User: Which surface does this nanobody cover on its target, a bacterial flavin reductase like domain-containing protein?

Target sequence: MLDEKAKKTMLRKIPHGLYICGVKDGENLNGFTVSWLMQSSFEPPLVVNCVKKDSGSHEMLKKNGVFSISFLEEGQKDLAAKFFKPQSRVGNKFEDVEFYEGEKTGCPIIKDSLGYVECQVVGSVEKGDHTVYVGEVISAGIHREGKALNLESTGWQYGG

Starting nanobody: EVQLQASGGGLVQAGGSLRLSCAASGSIYRVIIMAWYRQSPGKERELVAKSFGKNRYYADSVKGRFTISNDAAKNTVDLQMNSLKPEDTAVYYCNAYVRSLSSSRRGLGDVWGQGTQVTVSS

Predicted complex (target, then binder):
């Protein structure tokens, strides 16, 4: 029998960041918060991005096979919270948050962030309630220096 | 090094068809984007069609007449051009955004093929 308390306790020890994932389907642009992101390769540079299946933004990502990751800075807890539910664009903003379209993918990039990567999906695993996407980094940029926002610093939990 | 070889240009009557082909060769890890551009005399080079993953993009002037297709196993991209018009007369260039296996760590960048002339007579 699986020890449910031990499982939950140990999985919550995995440290995570907070990021905004951008996706595109034609003129429709969505942004949403992700936390289960990691680097998985140097050559080529790959990331693993785990996206909850029950969102419309998941379907956009699955259909088009591209996404962006905007790296949030320490202190941007409120910005991250705005994207707990996927946000659709109005002009060049998600609510009051300004973005621009990435050069290679067209996916939205949050201007008020440390920087970004643009990714093309090169593989996926649909096991469980999140799809594991493996993205090859095909473009990247730096907006400013700073300390990355981590999930622990917010007092929120996502895991277990 | 990565090189692009384009072929298939020529002279055709208005209303006719041509198929351009472009092959990427050399030290290739992965071809990410393949595209066709064209340049008419006195004009800037313009994007005609682009293949990026599952997505295909076409300039408005060619939608419905041109079809881009690719074979990832062969690192080739073709441009099927139907219902050709005199306005389609241009030098056509193949372009690839490619990650190379080069030990120089140059990694990721654009490569251009030599142009191929397409002439559509009225």
């Amino acid at each position: 029998m699986l020890d449910e308390k031990a499982k939950k306790t140990m999985l919550r020890k995995i440290p995570h960041g907070l990021y905004i994932c951008g996706v595109k389907d034609g003129e429709n642009l969505n942004g949403f918060t992700v936390s289960w992101l990691m680097q998985s390769s140097f050559e080529p540079p790959l990331v693993v991005n785990c996206v909850k299946k029950d969102s419309g933004s998941h379907e956009m990502l699955k259909k088009n096979g591209v996404f962006s990751i905007s790296f949030l800075e320490e202190g941007q807890k409120d910005l991250a919270a705005k994207f707990f539910k996927p946000q659709s664009r109005v002009g060049n903003k998600f609510e009051d948050v300004e973005f621009y379209e990435g050069e290679k993918t067209g996916c939205p990039i949050i201007k008020d962030s440390l920087g970004y990567v643009e990714c093309q999906v090169v593989g996926s695993v649909e096991k469980g309630d999140h799809t594991v996407y493996v993205g090859e980094v095909i473009s990247a940029g730096i907006h400013r220096e700073g300390k990355a926002l981590n999930l622990e610093s917010t007092g929120w939990q996502y895991g277990g | 090094e990565v090189q692009l070889q384009a072929s298939g240009g020529g002279l055709v009557q208005a209303g006719g068809s041509l198929r351009l082909s472009c092959a990427a060769s050399g030290s290739i890890y992965r071809v990410i984007i393949m595209a066709w551009y064209r340049q008419s005399p006195g004009k800037e080079r313009e994007l005609v069609a682009k293949s990026f993953g599952k997505n295909r993009y076409y300039a408005d002037s060619v939608k419905g007449r041109f079809t881009i297709s690719n074979d990832a196993a062969k690192n080739t991209v073709d441009l099927q051009m139907n219902s050709l018009k005199p306005e389609d007369t241009a030098v056509y260039y193949c372009n690839a955004y490619v990650r190379s296996l080069s030990s120089s760590r140059r990694g990721l960048g654009d490569v251009w093929g030599q142009g191929t002339q397409v002439t559509v007579s009225s």

Model: It covers strands bearing the target's Val66, Gln120 and Glu136 to Ile138, bordered by loops at Pro44 and Lys104 and a helix at Lys62 to Asn64. Numbering is sequential along each chain. All structures and binding effects here are computed, not measured. Each step makes substitutions in the template, the best nanobody so far.

User: Do Y29R and R99N reduce affinity for the target?

Model: Yes, predicted affinity falls sharply, and no reliable pose emerges. In the template, Tyr29 of CDR1 rests on the target's Pro44. Arg99 of CDR3 lies against Pro44 and Pro45, forms a salt bridge with Glu136 and hydrogen-bonds to the Val137 backbone. Asparagine lacks that reach and charge, though either substitution could be responsible.

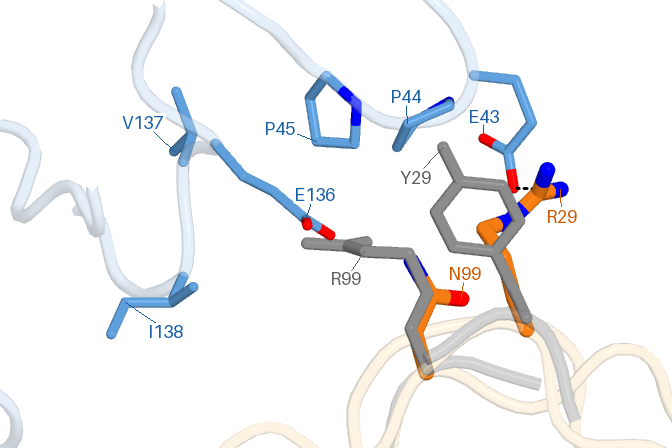
Y29R and R99N near the target's Pro44 and Glu136, with old side chains gray, new ones orange and target residues blue. In every panel, a dashed line is a polar contact in that particular model; the description keeps to bonds found in a majority of the models.

User: Do N55S and R99G improve complementarity?

Model: No, modelled binding is far worse, with no dependable placement. Glycine removes the whole Arg99 side chain, while serine may be too short to keep the hydrogen bond from CDR2's Asn55 to the target's Asn64 backbone.

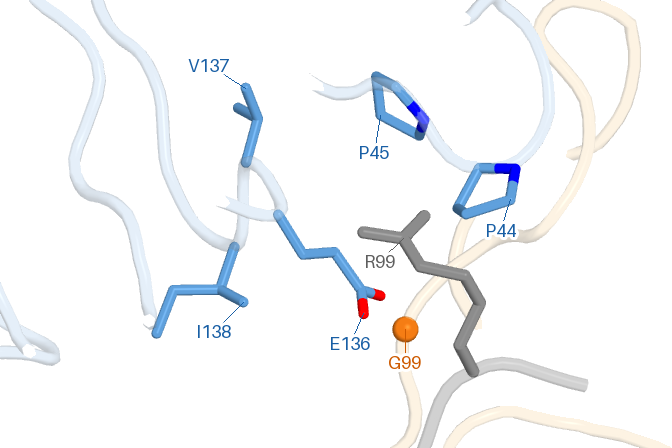
R99G overlaid on the template's pose, near the target's Pro45 and Glu136.

User: What is the expected outcome of G53A?

Model: Binding likely improves, and this becomes the template. Gly53 in CDR2 only grazes the target's Gln120, whereas alanine's methyl group sits against it, plausibly filling a small gap. The binder's Phe52 loses contact with Gln120, and Asn55 gains a hydrogen bond to Asn64.

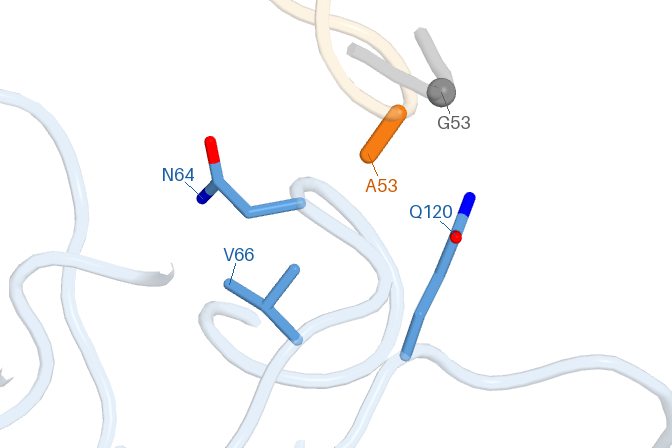
G53A beside the target's Asn64, Val66 and Gln120.

User: Do R30K, N55K, R99K and D110A weaken binding?

Model: Yes, predicted binding drops steeply and the pose becomes uncertain. Arg30 in CDR1 hydrogen-bonds to the target's Gln120 and, like Arg99, pairs with Glu136. Lysine keeps the charge but offers fewer hydrogen-bonding directions. The Asn55 bond to Asn64 and Asp110's faint contact with the target's Lys104 are also at stake, so the cause is unresolved.

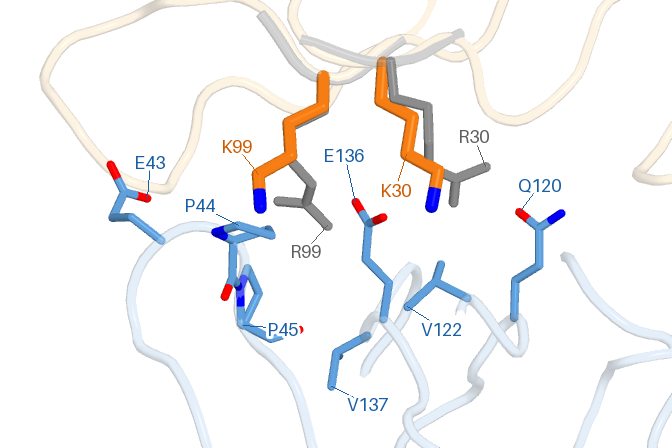
R30K and R99K overlaid on the template's pose, near the target's Gln120 and Glu136.

User: Does L108F improve the fit?

Model: No, computed binding is much poorer, without a credible pose. Leu108 in CDR3 meets the target's Ile138. Phenylalanine is also hydrophobic, so its larger, rigid ring is the probable difficulty.

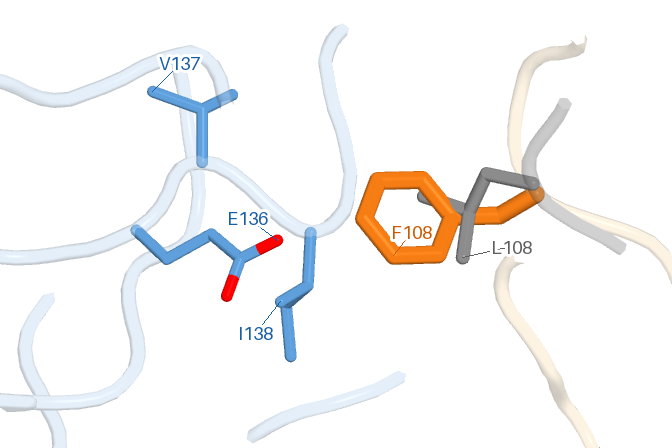
L108F beside the target's Ile138.

User: What is expected from R30S, I32G, F52Y and A53V?

Model: Binding is likely badly impaired, and no pose is trustworthy. Serine gives up Arg30's charge, and glycine removes the side chain with which CDR1's Ile32 covers the target's Ile138. Tyrosine adds a hydroxyl where Phe52 contacts the target's Val66, Thr105 and Ile138, and valine adds bulk beside Gln120. Their effects cannot be separated here.

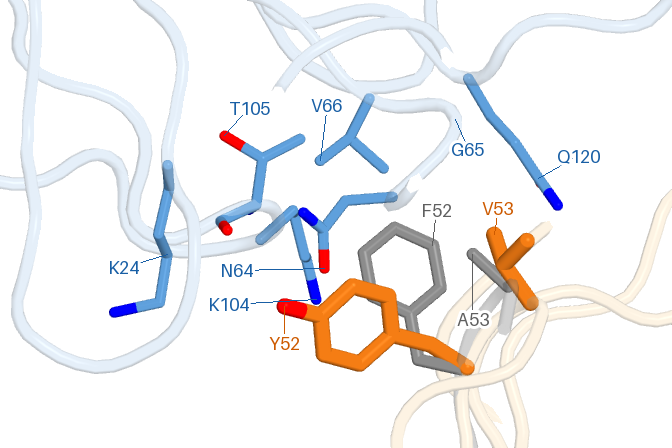
F52Y and A53V overlaid on the template's pose, near the target's Val66, Thr105 and Gln120.

User: Do I32S, F52M, K54Q and R99V lower affinity?

Model: Yes, predicted affinity falls heavily, leaving the placement unclear. Serine and methionine alter two hydrophobic contacts with the target's Ile138. Glutamine replaces CDR2's Lys54, which hydrogen-bonds to the target's Lys62 backbone, and valine cannot pair with Glu136. Any of these may contribute.

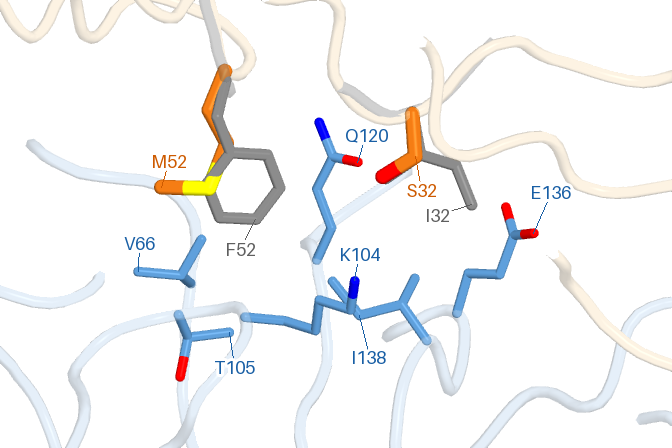
I32S and F52M overlaid on the template's pose, near the target's Val66 and Ile138.

User: Does A53V alone improve complementarity?

Model: No, modelled binding worsens, though the complex still forms. Valine touches the target's Gln120 as alanine does, but the binder's Asn55 loses its bond to Asn64, and Lys54 switches from the Lys62 backbone to that of Lys63. The branched side chain seems to nudge CDR2 out of position.

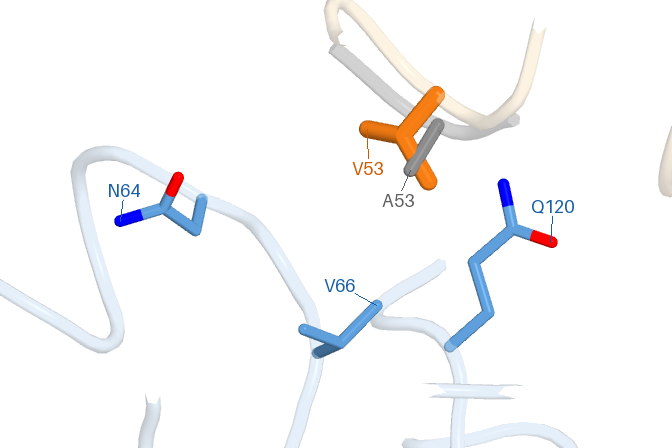
A53V beside the target's Asn64, Val66 and Gln120.

User: What outcome is expected for I33Q, K54D, R99I and L108W?

Model: Binding is likely far weaker, with no settled pose. Ile33 in CDR1 merely brushes the target's Lys104. Aspartate reverses the charge of Lys54 near the Lys62 backbone, isoleucine removes Arg99's salt bridge, and tryptophan may crowd Ile138. No single cause is isolated.

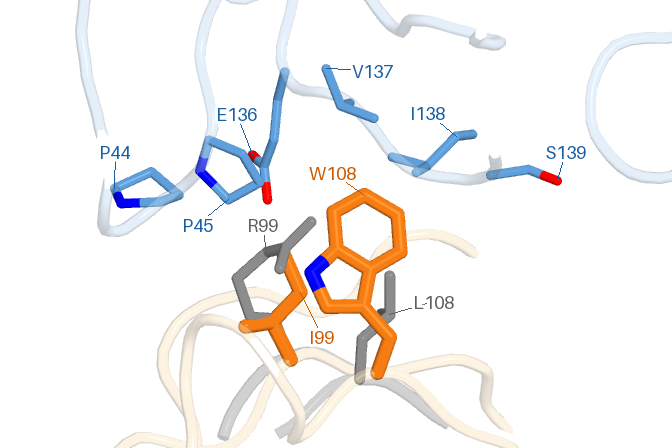
R99I and L108W overlaid on the template's pose, near the target's Glu136 and Ile138.

User: Does R99K alone reduce affinity?

Model: Yes, predicted affinity collapses, along with confidence in the pose. Positive charge is apparently not enough. Arginine's flat, branched tip can probably engage the target's Glu136 and Val137 backbone at once while the side chain lies along the prolines, which lysine's single amine would struggle to match.

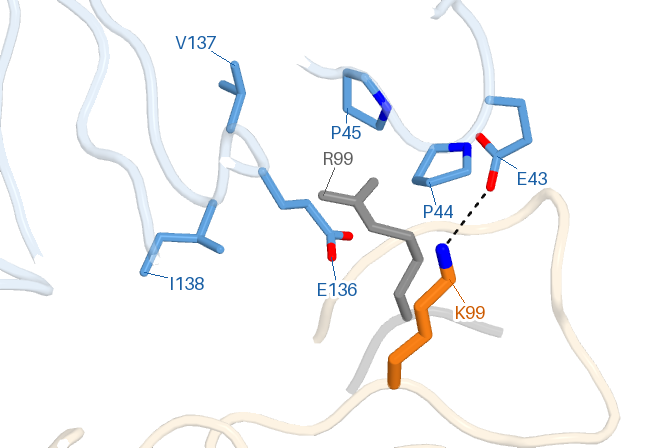
R99K near the target's Pro44, Pro45, Glu136 and Val137.

User: Do A53T and R99D give a better fit?

Model: No, computed binding is far worse, and no convincing complex appears. Aspartate brings a negative charge toward the target's Glu136, which should repel it. Threonine, branched like valine, may also fit poorly against Gln120.

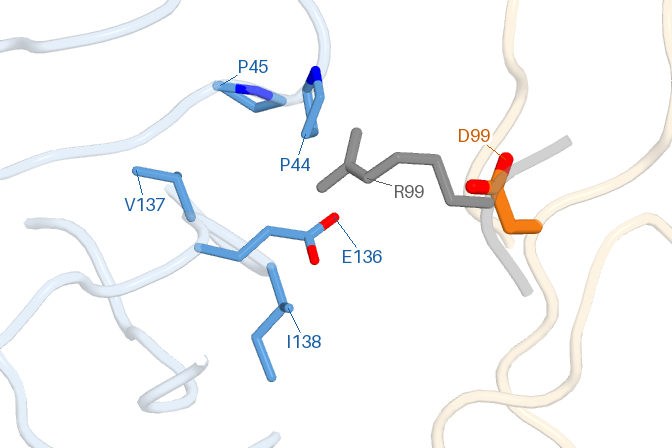
R99D near the target's Pro45 and Glu136.

User: How are R30E, I32N, F52N and G109Y expected to fare?

Model: Binding is likely severely impaired, with the pose in doubt. Glutamate turns Arg30's attraction to the target's Glu136 into probable repulsion. The asparagines replace hydrophobic contacts with Ile138, and tyrosine adds bulk at CDR3's Gly109, which has no consistent target contact. The result convicts none individually.

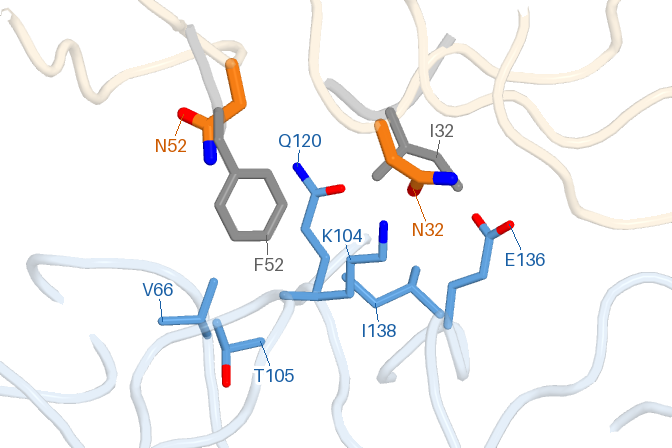
I32N and F52N overlaid on the template's pose, near the target's Gln120 and Ile138.

User: Do N55Q and L108I decrease affinity?

Model: No, predicted affinity rises, and both enter the template. Gln55 keeps the hydrogen bond to the target's Asn64 with a longer side chain, and Ile108 stays against Ile138 with different branching. The partners are unchanged, so the contacts do not explain the gain or show which substitution supplies it.

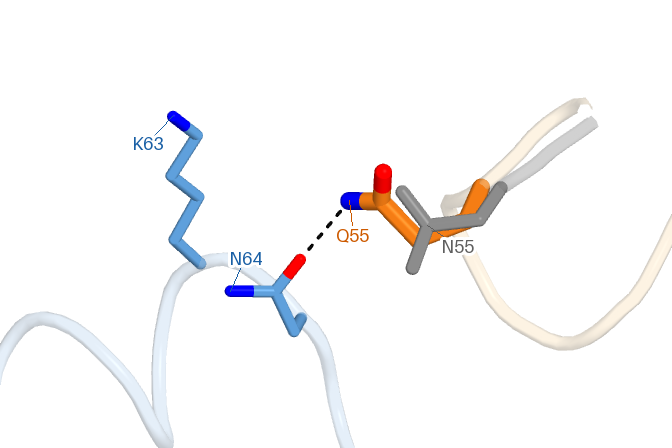
N55Q beside the target's Lys63 and Asn64.

User: Do F52N, L101A, S103H and S104P improve complementarity?

Model: Yes, modelled binding improves, and all four carry forward. Asn52 trades phenylalanine's packing for hydrogen bonds to the target's Gln120 and Lys104 backbone. In CDR3, the binder's Pro104 newly touches the target's Glu43, while positions 101 and 103 have no lasting contact before or after.

Nearby, the binder's Ile32 backbone bonds to Gln120, Ala53 meets Gly65, and Lys54 meets Lys63. Credit belongs to the group, but the earlier failure containing F52N evidently depends on its accompanying substitutions or template.

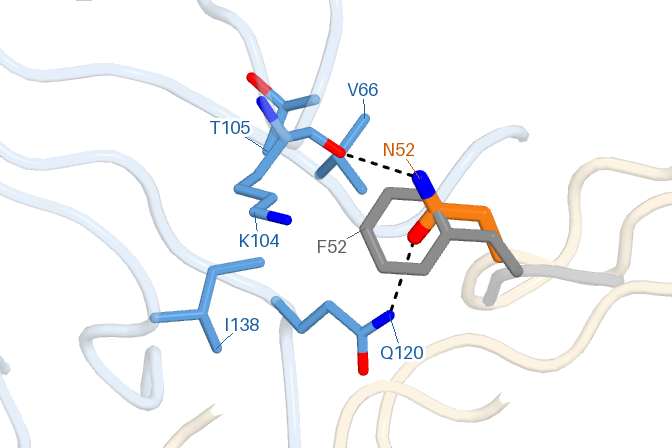
F52N near the target's Lys104, Thr105 and Gln120.

User: What is the expected outcome of R99V and D110I?

Model: Binding likely suffers greatly, and no reliable pose remains. Hydrophobic side chains replace two salt bridges, one from Arg99 to the target's Glu136 and one that CDR3's Asp110 now makes with the target's Lys104. Losing Arg99 may be enough on its own.

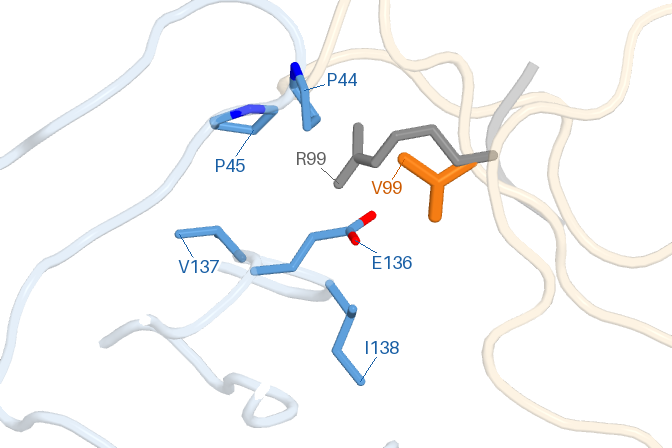
R99V overlaid on the template's pose, near the target's Pro45 and Glu136.

User: Which design is best overall?

Model: The one carrying F52N, G53A, N55Q, L101A, S103H, S104P and L108I. Its predicted binding is far better than the starting nanobody's, and its interface is modelled with confidence.

Final nanobody: EVQLQASGGGLVQAGGSLRLSCAASGSIYRVIIMAWYRQSPGKERELVAKSNAKQRYYADSVKGRFTISNDAAKNTVDLQMNSLKPEDTAVYYCNAYVRSASHPRRGIGDVWGQGTQVTVSS

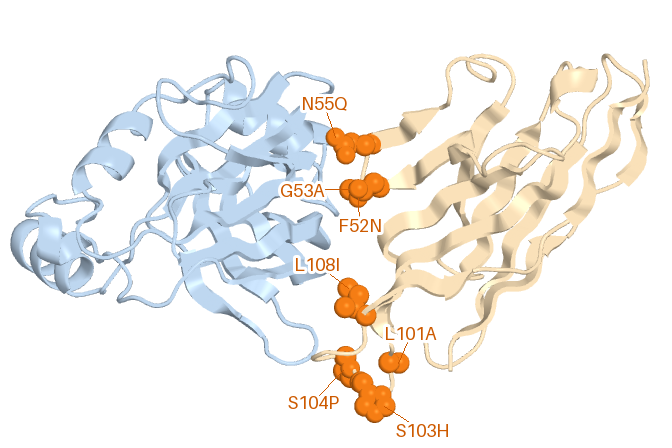
The final complex, with the target pale blue, the binder pale orange and side chains differing from the start as orange spheres.

User: What does this target want from a binder?

Model: The predictions favor arginine at binder position 99, spanning the target's Pro44, Pro45, Glu136 and Val137. Every variant replacing it fares badly, even lysine alone. Arg30 shares Glu136, though it is never tested separately.

Around the target's Ile138, they favor medium aliphatic side chains at binder positions 32 and 108, alongside Tyr97. In CDR2, they favor a small alanine at 53 against Gln120, with Asn52, Lys54 and Gln55 supplying hydrogen bonds. At the edges, the best model pairs the binder's Asp110 with the target's Lys104 and its Arg105 with Glu43, while Tyr29 covers Pro44.

They argue against replacing Arg99, putting an aromatic ring at 108 or a branched side chain at 53 and, less directly, bringing negative charge near Glu136.